# A minibinder for a Micromonospora phosphodiesterase

The target was a phosphodiesterase from Micromonospora, possibly a single domain of it.

Target sequence: MPPAATVTDRAAVAVDRATAALTRLRRARLLHPAGRSFTGEVVVWGTPGPPTGVPLLDDPGRFPATVRLSKGVPTPGAWPDVLGLAVRLHSDAGRPFDLLVSSSGAAPLLRNLPLPRRRFAGTYSTIMPFRAGRRRLFLAALADPESPDLGRSLPEVAAAARADAPRLVLAVASAVGPWRPFGQVSLGAQLSARDDAALAFDPIGNLPPGLRAVGPIAWLREHTYRGSRRARGAVAQSGGSMGVTV

Starting binder: MLSEKYRKSKEKKFDKKAPLGLDEKEAEKLEEEFDSIMDSSDDSEESIKKLAKFFSNLESVYYDLIFKELEEDE

Every structure and every effect on binding reported here came from computation, not experiment.

## The binder's first and third helices

With proline in place of the binder's Leu2, isoleucine in place of Lys10 and isoleucine in place of Ala52, predicted binding rose. Lys10, in helix 1, had touched the target's Trp45 and formed salt bridges with Asp144 and Glu146, whereas Ile10 lay against the target's Pro145, Val169 and Pro181. Ile52, in helix 3, reached the target's Val15, and Pro2 kept leucine's contact with Trp45. Added nonpolar contact may have outweighed the lost charge pairs, though no swap could be credited individually. This mutant became the parent sequence.

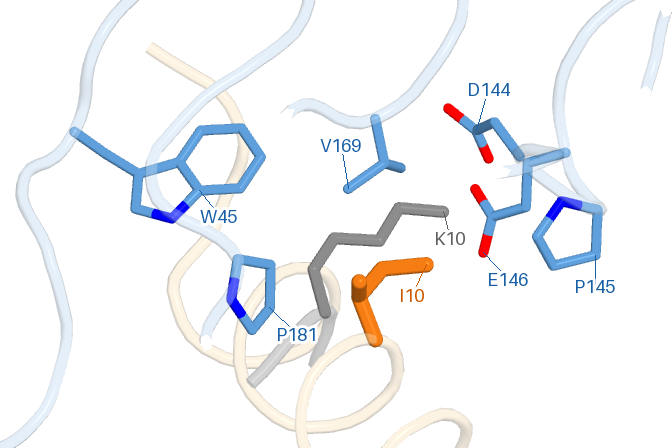
Isoleucine in place of Lys10, with the target's Trp45, Asp144, Pro145, Glu146, Val169 and Pro181; in close-ups the old side chain is gray, the new one orange and target residues blue. In every panel, a dashed line is a polar contact in that particular model; the text counts only contacts that most of the models share.

For the mutant with valine in place of Ser44 and glycine in place of Phe55, both in helix 3, the computed strength of binding grew. Ser44 had hydrogen-bonded to the backbone of the target's Gly215 and touched Trp219. Valine gave up that bond but met both Met128 and Trp219, greasy neighbors that plausibly suited it. Neither residue at position 55 held a steady target contact. Both swaps were carried forward.

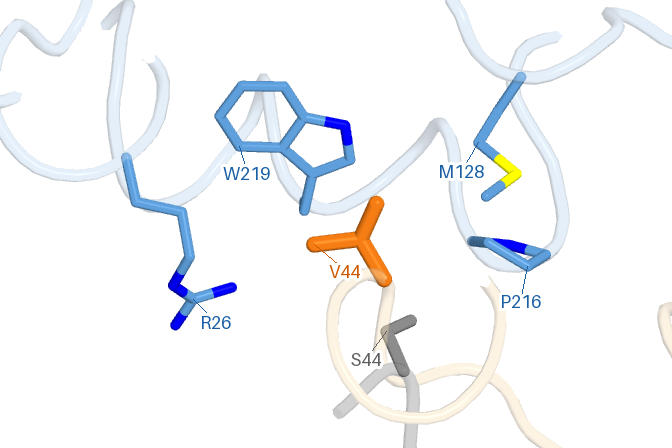
Valine in place of Ser44 near the target's Arg26, Met128, Pro216 and Trp219, with the old binder laid onto the new pose.

In silico, affinity improved over the parent sequence with alanine in place of Phe14 and leucine in place of Phe54. Ala14, in helix 1, still touched the target's Trp179 but lost phenylalanine's contact with Leu142 and a backbone hydrogen bond to Trp179. Leu54 rested on the target's Leu109 as the ring had. The contacts did not explain the gain, but both swaps were kept.

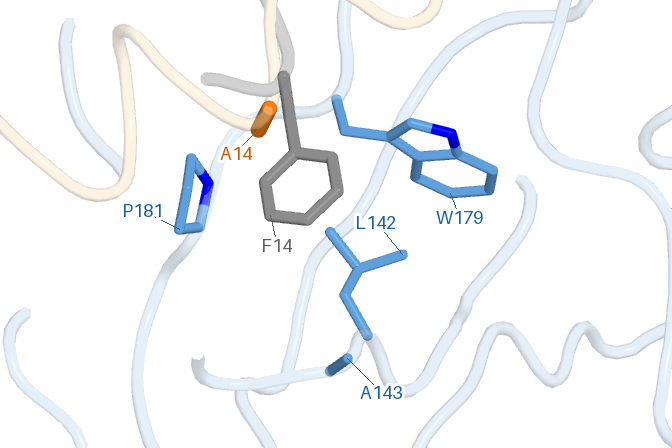
Alanine in place of Phe14, with the target's Leu142, Ala143, Trp179 and Pro181.

Binding-wise, the mutant with proline in place of Glu11, leucine in place of Asp15 and phenylalanine in place of Tyr62 was predicted to be severely impaired. Position 11 moved from the target's Pro48 and Pro181 to Ala143 and Pro145. Leu15 met the target's Pro181, where aspartate had only grazed Pro178, and Phe62 retained the contacts with Leu109 and Leu110. Proline lacks the backbone NH that a helix relies on, so it may have distorted helix 1, although it was not tested alone. The parent sequence stood.

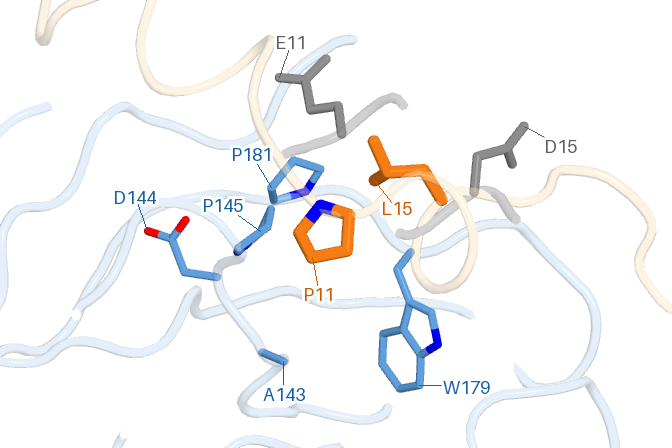
Proline in place of Glu11 and leucine in place of Asp15 near the target's Ala143, Asp144, Pro145, Trp179 and Pro181, with the old binder laid onto the new pose.

## Around the target's Leu110, Trp219 and Arg136

With alanine in place of Leu65 in helix 4, modelled binding rose. Both side chains touched the target's Leu110, so a methyl group apparently sufficed. Elsewhere, the binder's Ala14 and Pro19 gained contacts with the target's Pro181 and Ala107, while the binder's Glu31 lost hydrogen bonds. Less bulk may have let the binder settle differently. This mutant became the parent sequence.

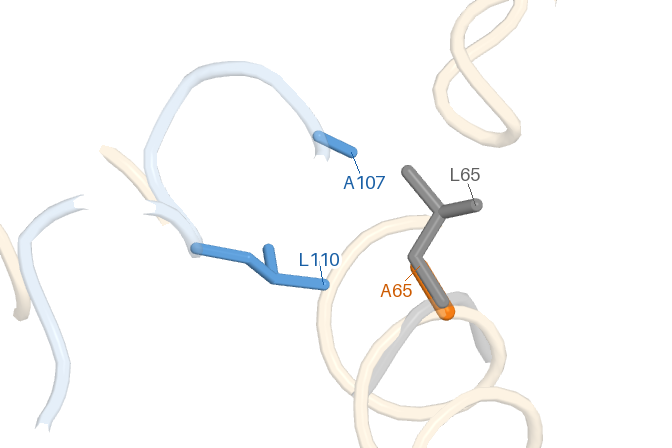
Alanine in place of Leu65, with the target's Ala107 and Leu110.

For the mutant with valine in place of Asp42, isoleucine in place of Val44 and phenylalanine in place of Leu51, the expected strength of binding shrank. Val42, in a loop, lost aspartate's contact with the target's Gly215. Ile44 added the target's Pro216 and Phe51 added Met128, but the binder's Asp43 lost its salt bridge to the target's Arg26, and neighboring helix 3 contacts disappeared. The larger side chains may have crowded this patch. None of the swaps was kept.

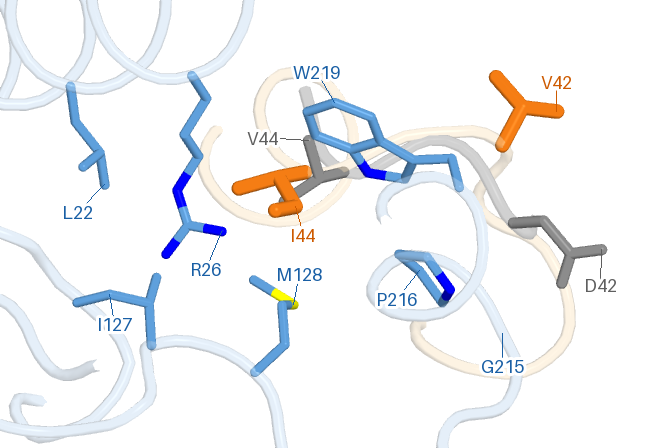
Isoleucine in place of Val44 and valine in place of Asp42, with the target's Leu22, Arg26, Ile127, Met128, Gly215, Pro216 and Trp219.

In silico, asparagine in place of Asp39 left affinity on par with the parent sequence. A salt bridge from helix 2 to the target's Arg136 became a hydrogen bond. A neutral partner seemed adequate, perhaps because the binder's Asp35 also paired with that arginine. Asp39 stayed.

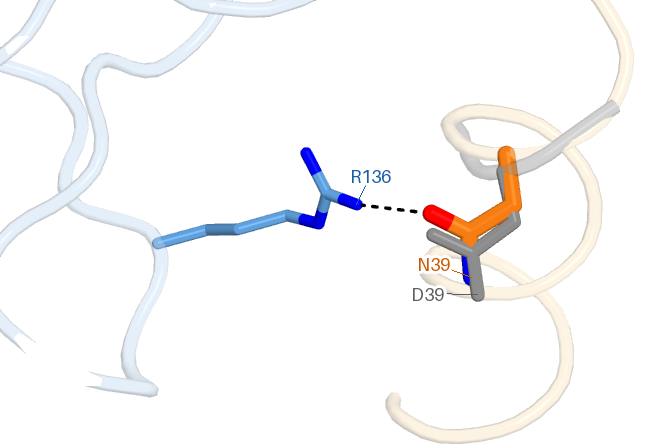
Asparagine in place of Asp39, with the target's Arg136.

Binding-wise, the mutant with arginine in place of Val44 was impaired in the model. Valine had nestled among the target's Arg26, Met128 and Trp219, but arginine kept only Trp219. A long, positive side chain probably fitted poorly on a largely nonpolar patch beside another arginine. Val44 was retained.

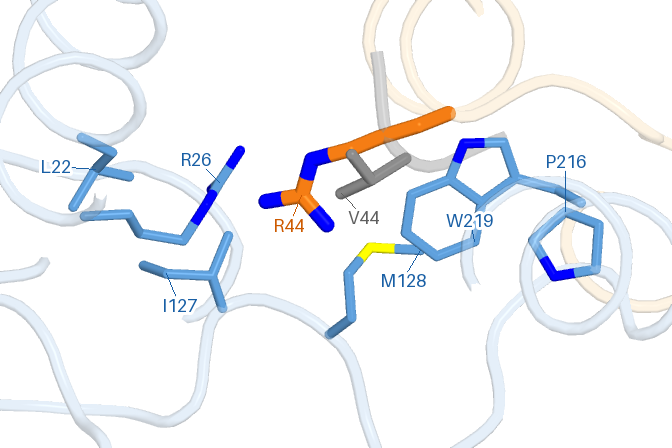
Arginine in place of Val44, with the target's Leu22, Arg26, Ile127, Met128, Pro216 and Trp219.

## Around the target's Pro181 and Leu109

With isoleucine in place of Pro2 and valine in place of Ile10, predicted binding stayed level. Ile2 touched the target's Val43 as well as Trp45, and Val10 preserved the contacts with the target's Val169 and Pro181. Either branched side chain appeared able to cover that spot. The parent sequence was unchanged.

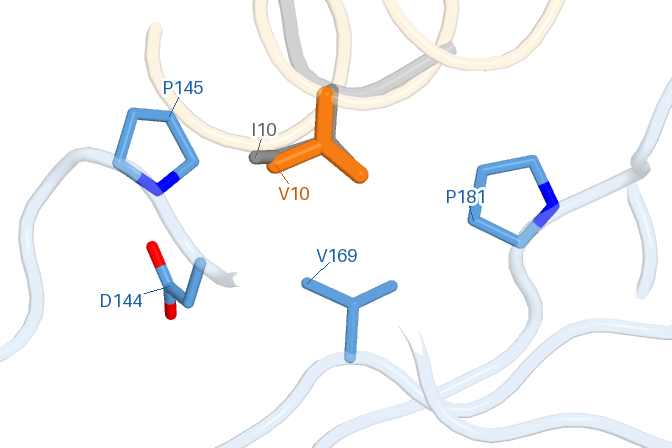
Valine in place of Ile10, with the target's Asp144, Pro145, Val169 and Pro181.

For the mutant with tyrosine in place of Leu30 in helix 2, the computed strength of binding persisted. Leucine had touched the target's Leu109 and Val176, and tyrosine touched only Leu109. New hydrogen bonds from the binder's Glu31 to the target's Ser174 and Ala175 may have offset the loss. The swap was not adopted.

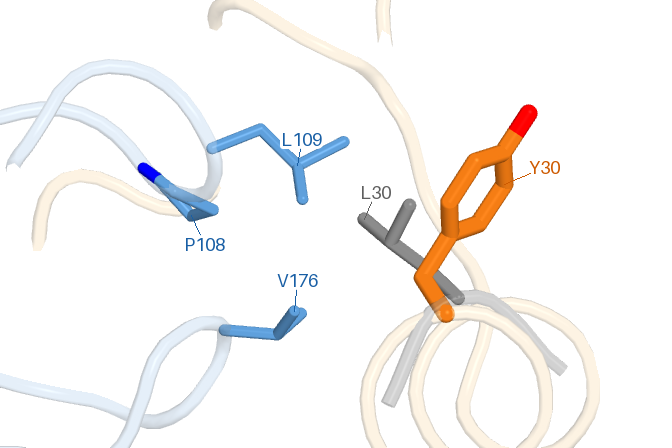
Tyrosine in place of Leu30, with the target's Pro108, Leu109 and Val176.

In silico, affinity improved over the parent sequence with glutamine in place of Glu11 and valine in place of Leu30. Gln11 left the target's Pro48, stayed on Pro181 and gained a hydrogen bond to the backbone of Trp179. An amide can donate to a backbone carbonyl, as a carboxylate cannot, which may have helped. Val30 kept both of leucine's partners. The two swaps were carried forward together, their contributions unresolved.

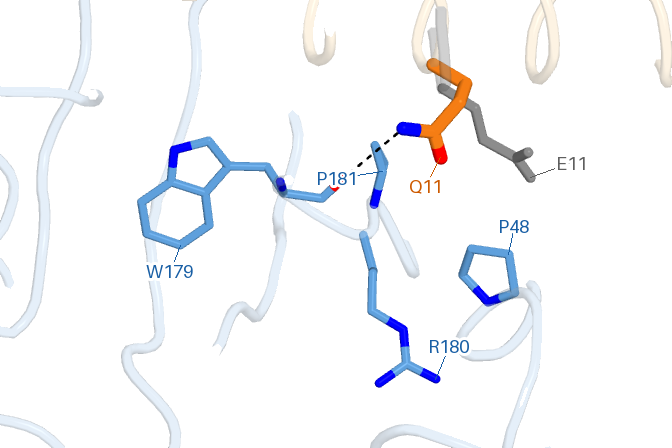
Glutamine in place of Glu11, with the target's Pro48, Trp179, Arg180 and Pro181.

Binding-wise, the mutant with leucine in place of Lys17 was predicted to be essentially unchanged. This loop position kept the target's Ala106 and Trp179 and added Leu142, while the binder's Leu20 lost the target's Leu109. Lysine's hydrocarbon stem may already have supplied enough nonpolar contact, and it remained.

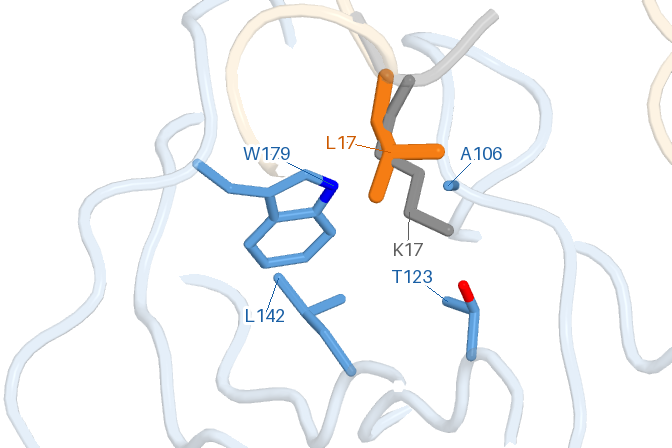
Leucine in place of Lys17, with the target's Ala106, Thr123, Leu142 and Trp179.

## The binder's N-terminus and the target's Trp45

With tyrosine in place of Arg7, lysine in place of Ser9 and isoleucine in place of Tyr62, modelled binding fell sharply. In helix 1, Tyr7 kept the target's Trp45 and hydrogen-bonded to the backbone of Pro181, while Lys9 formed a salt bridge with Glu146, which serine had only brushed. However, Ile62 in helix 4 held the target's Leu109 without Leu110, and the binder's Met1 lost the target's Val43, Pro60 and Gly61. These losses apparently outweighed the new polar bonds, and the mutant was dropped.

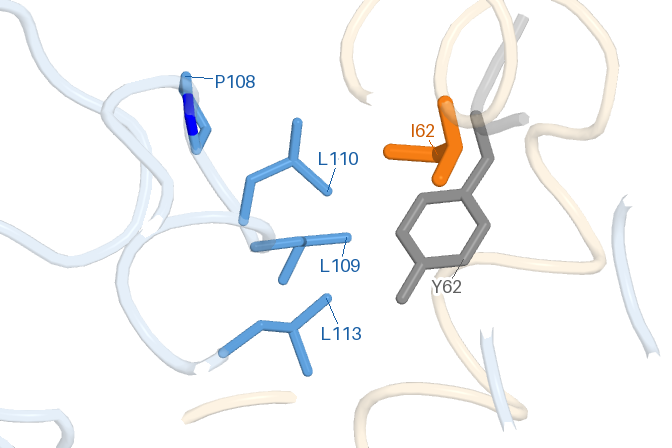
Isoleucine in place of Tyr62, with the target's Pro108, Leu109, Leu110 and Leu113.

For the mutant with only tyrosine in place of Arg7, the expected strength of binding shrank. The ring left the target's Trp45 for Pro48 and Pro181, and the binder's Met1 again lost the same partners. Tyrosine was thus costly by itself, though the milder drop suggested that Lys9, Ile62 or both had added to the previous loss. Arg7 stayed.

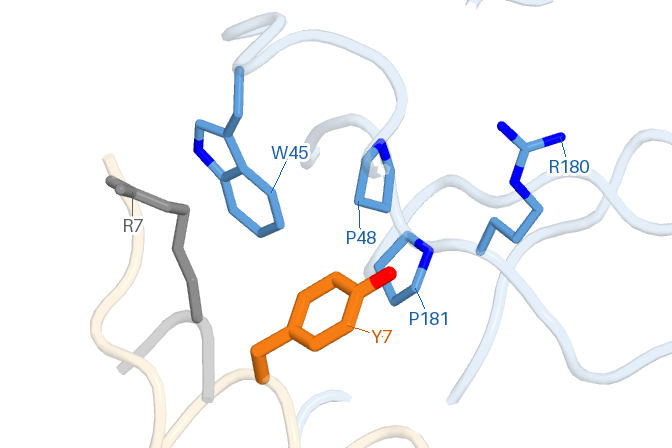
Tyrosine in place of Arg7, with the target's Trp45, Pro48, Arg180 and Pro181.

In silico, affinity declined relative to the parent sequence with tyrosine in place of Arg7 and leucine in place of Val30. Leu30 matched valine's contacts. Tyr7 touched the target's Trp45 and Pro181, yet the binder's Met1 and Pro2 both lost the target's Val43. Every Tyr7 mutant had shed N-terminal contacts, suggesting that the ring displaced that end of the binder. Neither swap was kept.

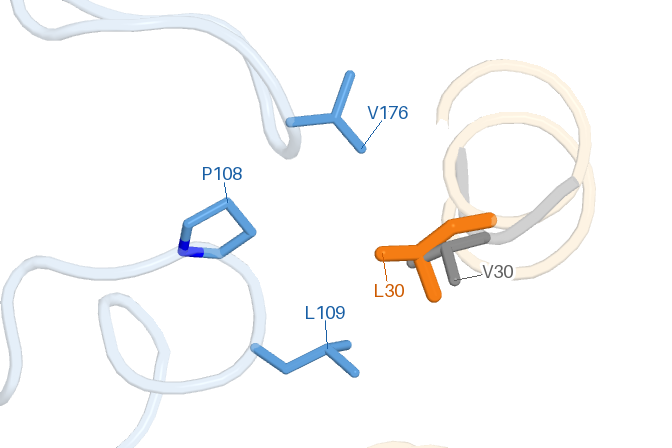
Leucine in place of Val30, with the target's Pro108, Leu109 and Val176.

## The whole interface

The best design was the mutant that introduced Gln11 and Val30, which also inherited Pro2, Ile10, Ala14, Val44, Ile52, Leu54, Gly55 and Ala65. It was predicted to bind far better than the starting binder, with a confidently modelled interface.

Final binder: MPSEKYRKSIQKKADKKAPLGLDEKEAEKVEEEFDSIMDSSDDVEESIKKLIKLGSNLESVYYDAIFKELEEDE

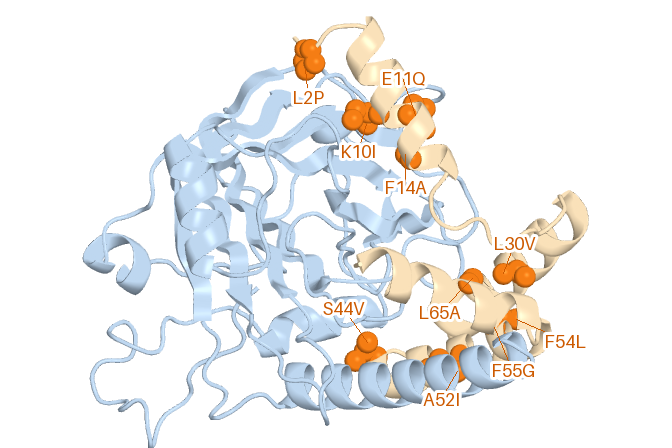
The whole final complex, with the target pale blue, the binder pale orange and side chains that differ from the start as orange spheres.

The predictions favored compact nonpolar side chains on the target's hydrophobic patches: isoleucine or valine at binder position 10 against Val169 and Pro181, valine at 44 against Met128 and Trp219, and isoleucine at 52 against Val15. Around the target's Leu109 and Leu110, the preferred design had Val30, Leu54, Tyr62 and Ala65, and it offered Gln11 to the backbone of the target's Trp179. Of these choices, only Ala65 improved predicted binding as a lone swap.

The binder's Phe34 and Met38 covered the target's Pro129, and its acidic Asp35, Asp43, Glu45, Glu69 and Asp73 met the target's Arg136, Arg26 and Arg117 to Arg119. These positions were never varied, so their roles rested on modelled contacts alone.

The predictions argued against arginine at binder position 44 and against tyrosine at 7, where arginine left Met1 seated on the target. Less certainly, since the swaps came in groups, they disfavored proline within helix 1, extra bulk at 44 and 51, and isoleucine in place of Tyr62.